# Mutating a minibinder against Ophiocordyceps australis lysozyme

The target was lysozyme from Ophiocordyceps australis.

Target sequence: MGTCAVLRRVLMSSFLSRLVAQDCIATATGSGVTINANEYGAIVSWAFNVGCPAARSSTLIRRLNRDESPQTVISEELPKWNKGNGKVLPGLVRRRRAEVELAEKPTSDPGLPAAGC

Starting binder sequence: SIEKLSPEEIARIIAFAYETGRGNLAYMNKLLKRIPEEKKDEVIERLKAYRDASDDEEIKDDLSDVIYALED

Structure prediction before any mutation:
């Protein structure tokens, strides 16, 4: 409860950007979306990188909200996000692959729905 | 306006955006199109210097992508 409020008020630039990405994903997904901590971490990393407006309007989020398998959605959608300034960027290819690999690691730790604030 | 900034100022703004967690793909796509062609080579040179000076591997990777996107 208090942890969420404290985190929102502790403002360092990189912490702020991660909190924005976490809030972006939590508010863009419907209450029925259930993903584990590794899947959540991958999606938050992606949203941080591509920006919240793009993430919120993505096919990835729409598919999650249609109750498609998170593993299928993440593995298919993340690799599509590999371009900047009209070019496939090697760093984005590596970043997307690392994010998919994170999501594929099994865990019983929950990611969404977010723990109660 | 970005069109009035020196290449050094442009590179500093970009590097600072990534160092502070505000740089992202949307930022890259929006900003890089506005960099005047005659300034690109020096902006790239300055960004390489910022990348090489960073101790953060994620920032180095991000700046390498920006450089790659600017290079023809």
């Amino acid at each position: 409860m208090g942890t969420c409020a404290v985190l929102r008020r502790v403002l360092m630039s990189s912490f702020l950007s991660r909190l924005v990405a976490q809030d972006c994903i939590a508010t863009a997904t419907g209450s029925g979306v259930t993903i584990n901590a590794n899947e959540y971490g991958a999606i938050v990393s992606w949203a941080f990188n591509v920006g919240c407006p793009a993430a919120r309007s993505s096919t990835l989020i729409r598919r999650l909200n249609r109750d498609e398998s998170p593993q299928t959605v993440i593995s298919e959608e993340l690799p599509k996000w590999n371009k900047g300034n009209g070019k496939v960027l090697p760093g984005l290819v590596r970043r997307r692959r690392a994010e998919v690999e994170l999501a594929e690691k099994p865990t019983s730790d929950p990611g969404l729905p977010a723990a109660g604030c | 306006s970005i069109e009035k900034l020196s290449p050094e100022e442009i590179a500093r703004i970009i590097a600072f955006a990534y160092e502070t967690g505000r740089g992202n793909l949307a930022y890259m796509n929006k900003l890089l199109k506005r960099i005047p062609e005659e300034k690109k080579d020096e902006v790239i040179e300055r960004l390489k210097a910022y990348r090489d000076a960073s101790d953060d591997e994620e920032i180095k990777d991000d700046l390498s992508d920006v450089i790659y996107a600017l290079e023809d």

All structures and outcomes described here were computed by a model, and none was measured in an experiment.

## Round 1

Mutating the binder's threonine 20 to leucine and asparagine 29 to methionine weakened the modelled interaction. Thr20 had only grazed the target's Ser13 and Ser14, but Asn29, in helix 2, had hydrogen-bonded to the backbone of the target's Asn85. Methionine lacks the amide for that bond, a possible cause, although the variant could not be placed reliably on the target.

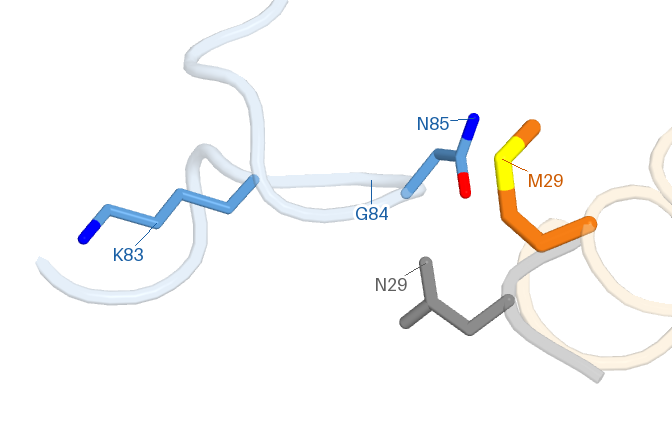
Asparagine 29 to methionine near the target's Gly84 and Asn85, with the old side chain gray, the new one orange and target residues blue. Each close-up shows one of several predicted models, with close polar atoms joined by dashes; some don't hold up in repeat predictions, and the text doesn't count them.

## Round 2

Changing alanine 26 to glutamate and leucine 47 to valine was predicted to be harmless but brought no gain. Ala26 had brushed the target's Val50, and the longer glutamate added only faint contact with Gly51 and Pro53. Position 47 stayed clear of the target. Neither mutation was kept.

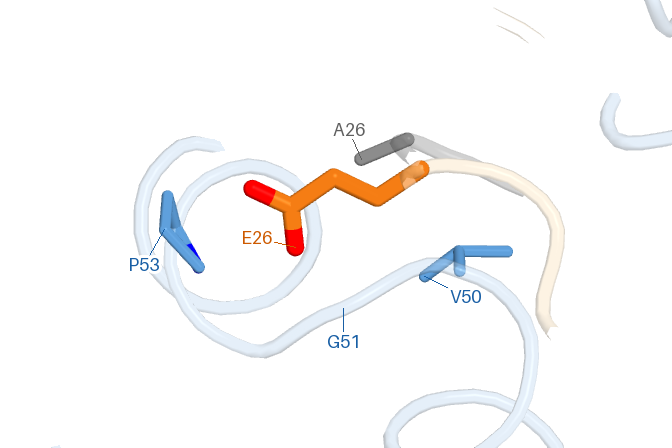
Alanine 26 to glutamate beside the target's Val50, Gly51 and Pro53.

## Round 3

Glycine 21 to threonine, tyrosine 68 to phenylalanine and glutamate 71 to glutamine together gave a predicted loss. The binder's Gly21 had made a backbone hydrogen bond to the target's Ser17, while positions 68 and 71 had made such bonds to its Lys87. Branched threonine may have strained the loop where glycine sat, but the variant's placement was too uncertain to tell.

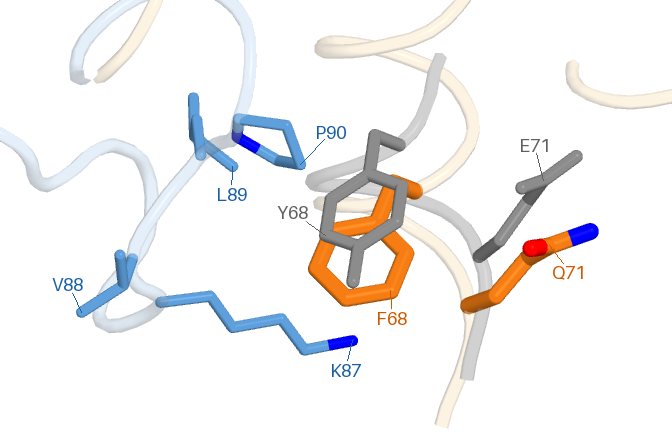
Tyrosine 68 to phenylalanine and glutamate 71 to glutamine near the target's Lys87, Leu89 and Pro90.

## Round 4

With leucine 25 to glutamine, aspartate 65 to threonine and alanine 69 to tryptophan, the design came out behind in the prediction. No dependable binding position emerged. The binder's Leu25 had rested against the target's Val50, Lys83 and Leu92, Asp65 had hydrogen-bonded to the backbone of its Gly91 and Leu92, and Ala69 had lain against its Asn85 and Lys87. Added polarity at 25, lost charge at 65 or bulk at 69 could each have been responsible.

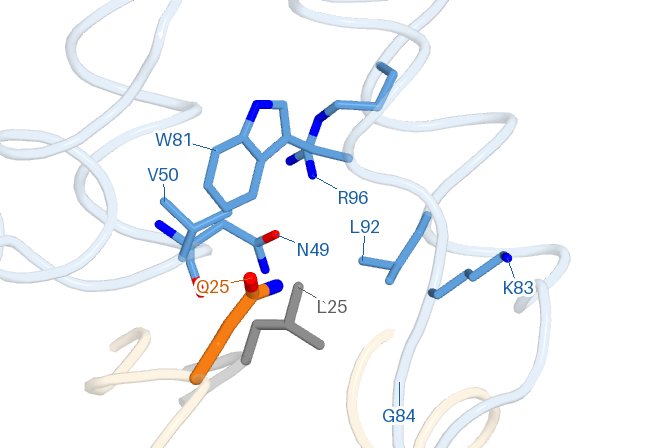
Leucine 25 to glutamine, overlaid on the earlier design's pose, near the target's Asn49, Val50 and Leu92.

## Round 5

Isoleucine 59 to valine and tyrosine 68 to valine, both in helix 4, strengthened the modelled interaction. Val68 preserved the backbone hydrogen bond to the target's Lys87 and the contact with Leu89, giving up only Pro90, so the aromatic ring appeared dispensable. Position 59 stayed off the interface, while the binder's Ala26 gained a backbone hydrogen bond with the target's Asn49. This variant became the best design so far.

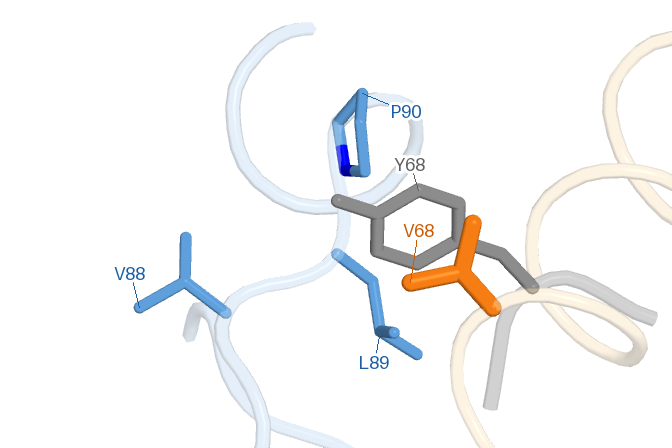
Tyrosine 68 to valine beside the target's Val88, Leu89 and Pro90.

## Round 6

A predicted gain came from aspartate 62 to glutamate and aspartate 72 to asparagine. The longer Glu62 lost the salt bridge to the target's Arg95, but the binder's Glu58, one helical turn away, took it over. Position 72 still only skimmed the target's Lys87. Elsewhere, the binder's Asn24 settled against the target's Phe48 and Asn29 lost its hydrogen bond. The benefit may have come from this rearrangement, and both mutations were carried forward.

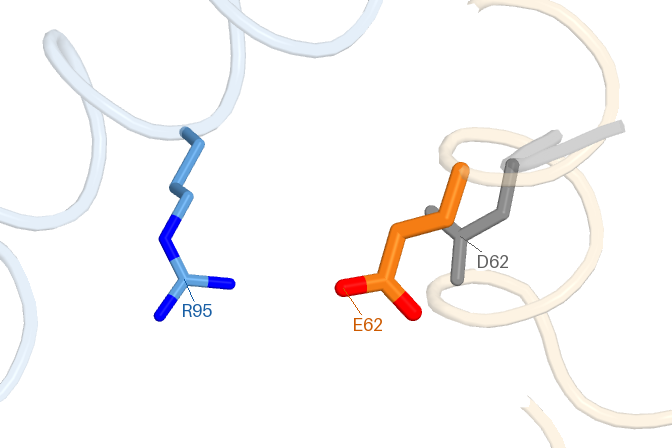
Aspartate 62 to glutamate near the target's Arg95.

## Round 7

The combination of phenylalanine 16 to tyrosine, leucine 25 to isoleucine and glutamate 58 to aspartate was far inferior by the score. Position 16 remained off the interface, and Ile25 kept leucine's contacts. Asp58 lost the salt bridge to the target's Arg95, probably because it was too short. The binder's Asn24 also left the target's Phe48 and Ala26 lost its bond to Asn49, although the binder's Asn29 recovered its own.

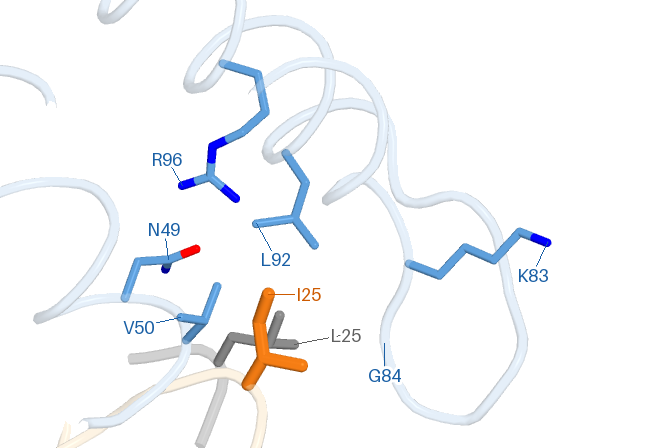
Leucine 25 to isoleucine among the target's Asn49, Val50 and Leu92.

## Round 8

Arginine 22 to valine with glutamate 62 to asparagine was predicted to be very harmful. The binder's Arg22, in a loop, had held no lasting contact, and Glu62 had only grazed the target's Arg95. Those contacts did not explain the loss, and the model could not place the variant with confidence.

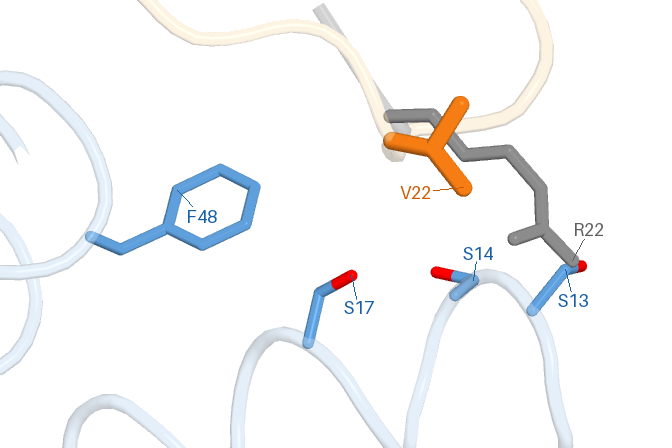
Arginine 22 to valine near the target's Ser13, Ser14, Ser17 and Phe48.

## Round 9

The modelled interaction became much weaker with arginine 22 to leucine, asparagine 29 to glutamine and glutamate 58 to arginine. The binder's Asn29 had been only lightly touching the target's Gly84 and Asn85, whereas Glu58 had paired with its Arg95. Reversing that charge could have turned attraction into repulsion, though no reliable complex was obtained and Arg22 had again been removed.

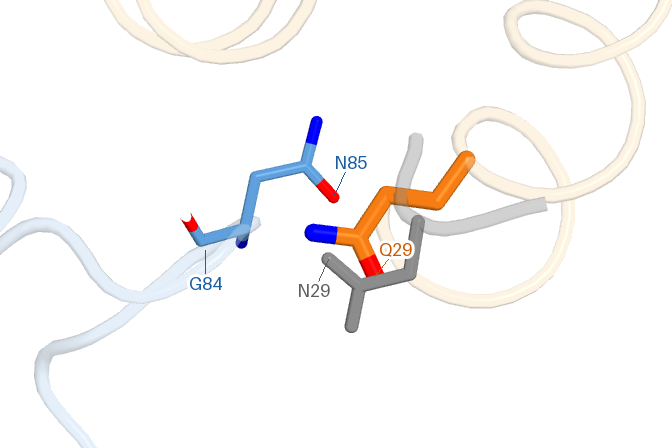
Asparagine 29 to glutamine beside the target's Gly84 and Asn85.

## Round 10

Aspartate 65 to threonine and leucine 70 to tyrosine produced a large predicted loss. The binder's Leu70 had scarcely met the target's Lys87, but Asp65 had bonded to the backbone of Gly91 and Leu92 at the start of a target helix. A carboxylate suits the exposed backbone NH groups at such a site, and neutral threonine was probably a poor substitute. The variant's position remained uncertain, and tyrosine may have contributed.

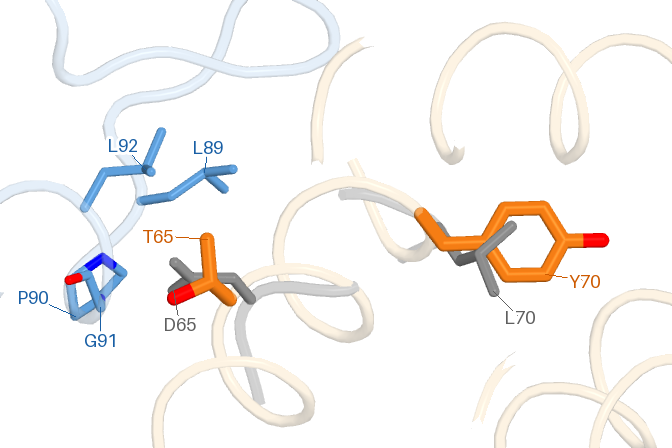
Aspartate 65 to threonine and leucine 70 to tyrosine, overlaid on the earlier design's pose, near the target's Leu89, Gly91 and Leu92.

## Round 11

Tyrosine 27 to methionine, glutamate 42 to lysine and aspartate 56 to serine came out ahead in the prediction. None of these binder positions held a lasting target contact before or after. The binder's Asn29 regained its hydrogen bond to the backbone of the target's Asn85, hinting at an indirect effect on how the helices sat. All three mutations joined the best design so far.

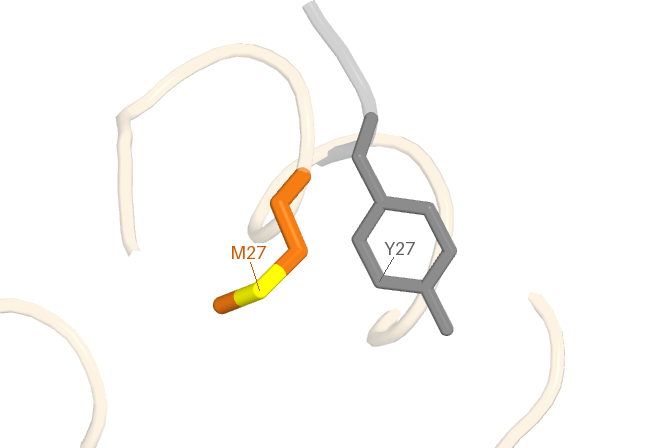
Tyrosine 27 to methionine, with no target residue close enough to be drawn.

## Round 12

Arginine 22 to tyrosine, alanine 26 to glutamine and aspartate 61 to phenylalanine left the design far behind in the prediction. In the best design so far, Arg22 had hydrogen-bonded to the target's Ser13 and Asp61 had formed a salt bridge with its Arg94. Tyr22 merely brushed the target's Phe15 and Phe48, while Phe61 touched Arg94 without a complementary charge. Gln26 kept its backbone bond, but Ala69 lost its bond to the target's Lys87. The aromatic rings seemed poor replacements for polar partners.

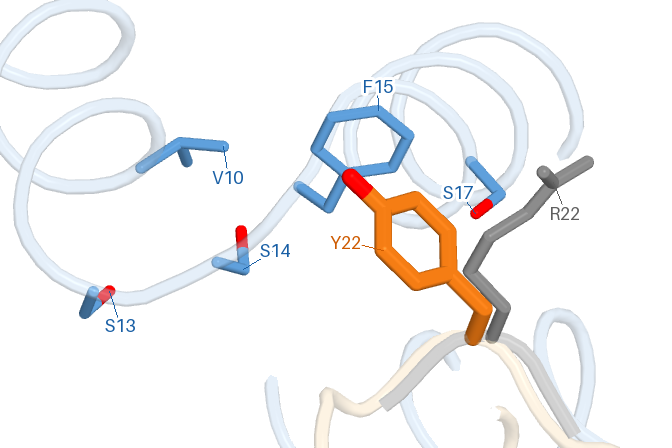
Arginine 22 to tyrosine near the target's Ser13, Ser14 and Phe15.

## Round 13

Alanine 26 to valine, aspartate 61 to glutamate and aspartate 65 to tyrosine were predicted to be harmful as a set. The binder shifted on the target. Tyr65 hydrogen-bonded to the target's Arg95 instead of the backbone of Gly91 and Leu92, and Glu61 switched from the target's Arg94 to Arg95. Val26 met the target's Ala54 but lost the bond to Asn49, and the binder's Asn24 let go of Phe48. The new contacts apparently did not make up for the old ones.

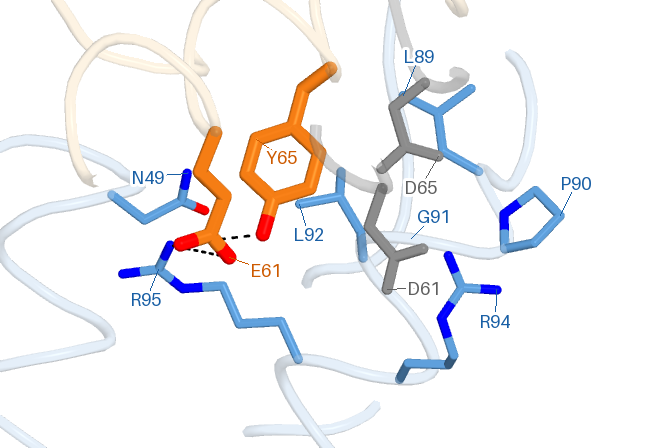
Aspartate 65 to tyrosine and aspartate 61 to glutamate near the target's Gly91, Leu92, Arg94 and Arg95.

## Round 14

A large predicted loss followed arginine 22 to valine and leucine 25 to isoleucine. Val22 still touched the target's Ser13 but could not hydrogen-bond through its side chain. Ile25 added contact with the target's Val50 and Gly84, while the binder's Met28 lost the target's Leu89. Every replacement of Arg22 had accompanied a steep decline, suggesting that it mattered, though it was never changed alone.

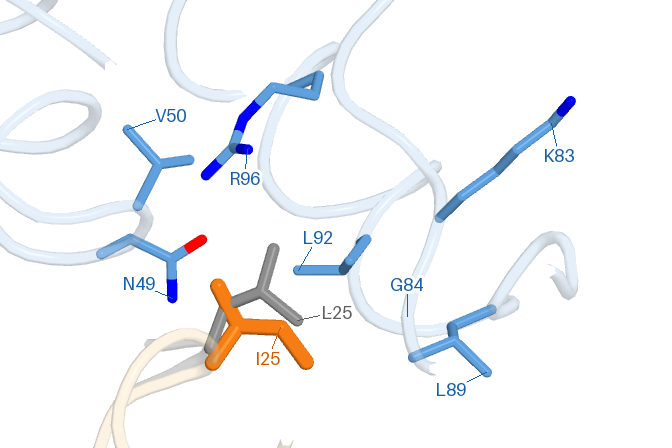
Leucine 25 to isoleucine among the target's Asn49, Val50, Gly84 and Leu92.

## Round 15

Asparagine 24 to lysine with leucine 25 to valine made the modelled interaction much weaker. Val25 retained leucine's contacts with the target's Asn49 and Leu92. Lys24 still hydrogen-bonded to the backbone of the target's Phe48, but lay against Gly51 instead of Phe48 and Asn49. The binder's Ala26 lost its backbone bond, while Leu32 reached the target's Asn85. Long, charged lysine may have fitted less snugly than compact asparagine.

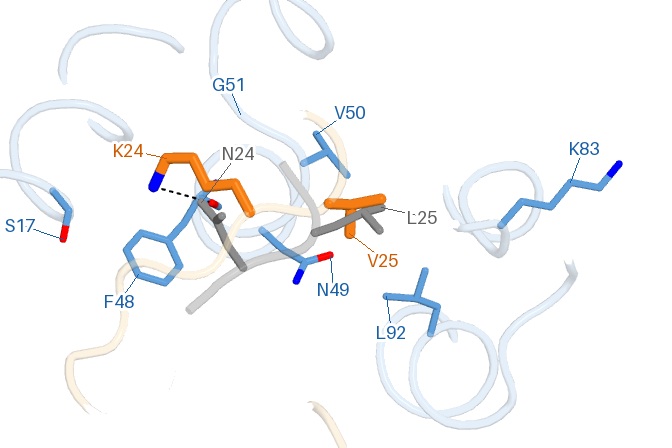
Leucine 25 to valine and asparagine 24 to lysine near the target's Phe48, Asn49, Gly51 and Leu92.

## Round 16

Phenylalanine 16 to leucine and alanine 26 to tryptophan proved far inferior by the score. Trp26 kept the backbone bond with the target's Asn49 and added contact with Gly51, while position 16 remained off the interface. The contacts offered no explanation, though removing Phe16 might have disturbed the binder's own fold.

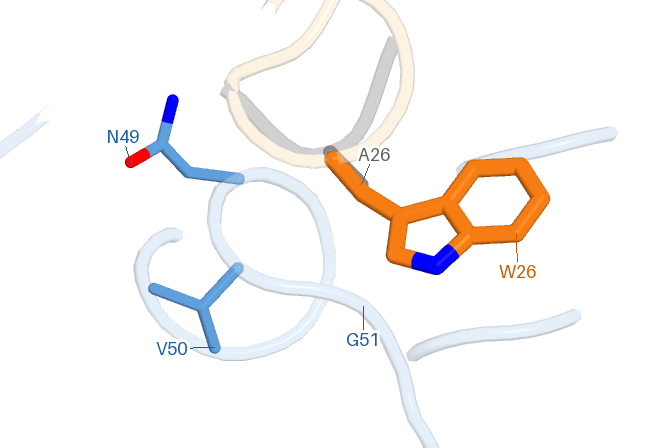
Alanine 26 to tryptophan beside the target's Asn49, Val50 and Gly51.

## Round 17

Leucine 25 to valine, alanine 26 to glutamate and asparagine 72 to aspartate were together predicted to be helpful, and all were kept. Val25 preserved its backbone bond with the target's Asn49 and its contact with Leu92. Glu26 traded its own backbone bond for contact with the target's Gly51. The restored Asp72 lay against the target's Lys87, plausibly aided by their opposite charges. The binder's Met28 and Leu32 gained contact with the target's Gly84 and Asn85 respectively, while Ala69 lost its bond to Lys87. Valine's presence here suggested that lysine had been the greater problem in round 15.

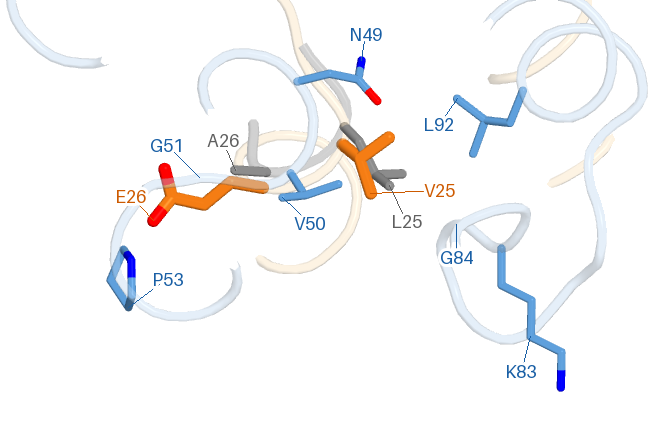
Leucine 25 to valine and alanine 26 to glutamate near the target's Asn49, Gly51 and Leu92.

## The resulting design

The round 17 variant was the best overall, far superior to the start by the score, and its interface was predicted with confidence. It carried Val25, Glu26, Met27, Lys42, Ser56, Val59, Glu62 and Val68 as its differences from the start.

Final binder sequence: SIEKLSPEEIARIIAFAYETGRGNVEMMNKLLKRIPEEKKDKVIERLKAYRDASDSEEVKDELSDVIVALED

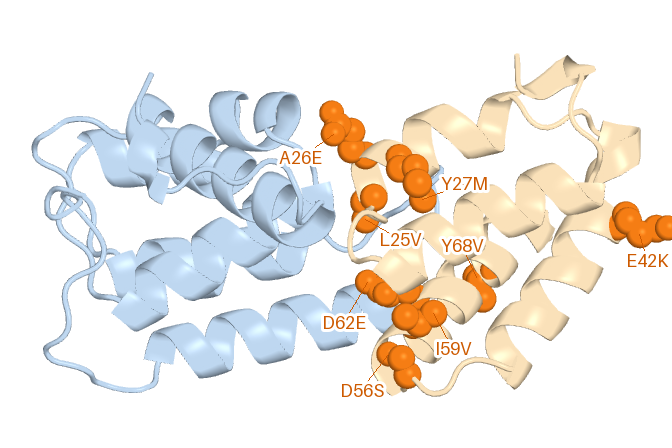
The whole final complex, with the target pale blue, the binder pale orange and the side chains that differ from the start as orange spheres.

## What the target wants from a binder

The predictions favored a binder that met the target's exposed backbone with compact polar groups. The binder's Asn24 bonded to the target's Phe48, the backbone of position 25 to Asn49, and Asn29 to Asn85. On helix 4, Asp65 engaged the target's Gly91 and Leu92, while the backbones of positions 68 and 69 bonded to its Lys87 and Asn85.

Around these bonds, modest nonpolar side chains were favored: valine or leucine at binder position 25 against the target's Leu92, and Met28, Val68 and Ala69 against its Leu89. Acidic residues suited the target's basic ones, with the binder's Asp61 facing Arg94, Asp72 facing Lys87 and, in earlier designs, Asp62 or Glu58 facing Arg95.

The predictions disfavored variants that replaced the binder's Phe16, Arg22, Asn24, Asn29, Glu58, Asp61 or Asp65, put isoleucine or glutamine at 25, or placed large aromatic residues at 26, 69 or 70. Because mutations always came in groups, these remained inferences about individual positions.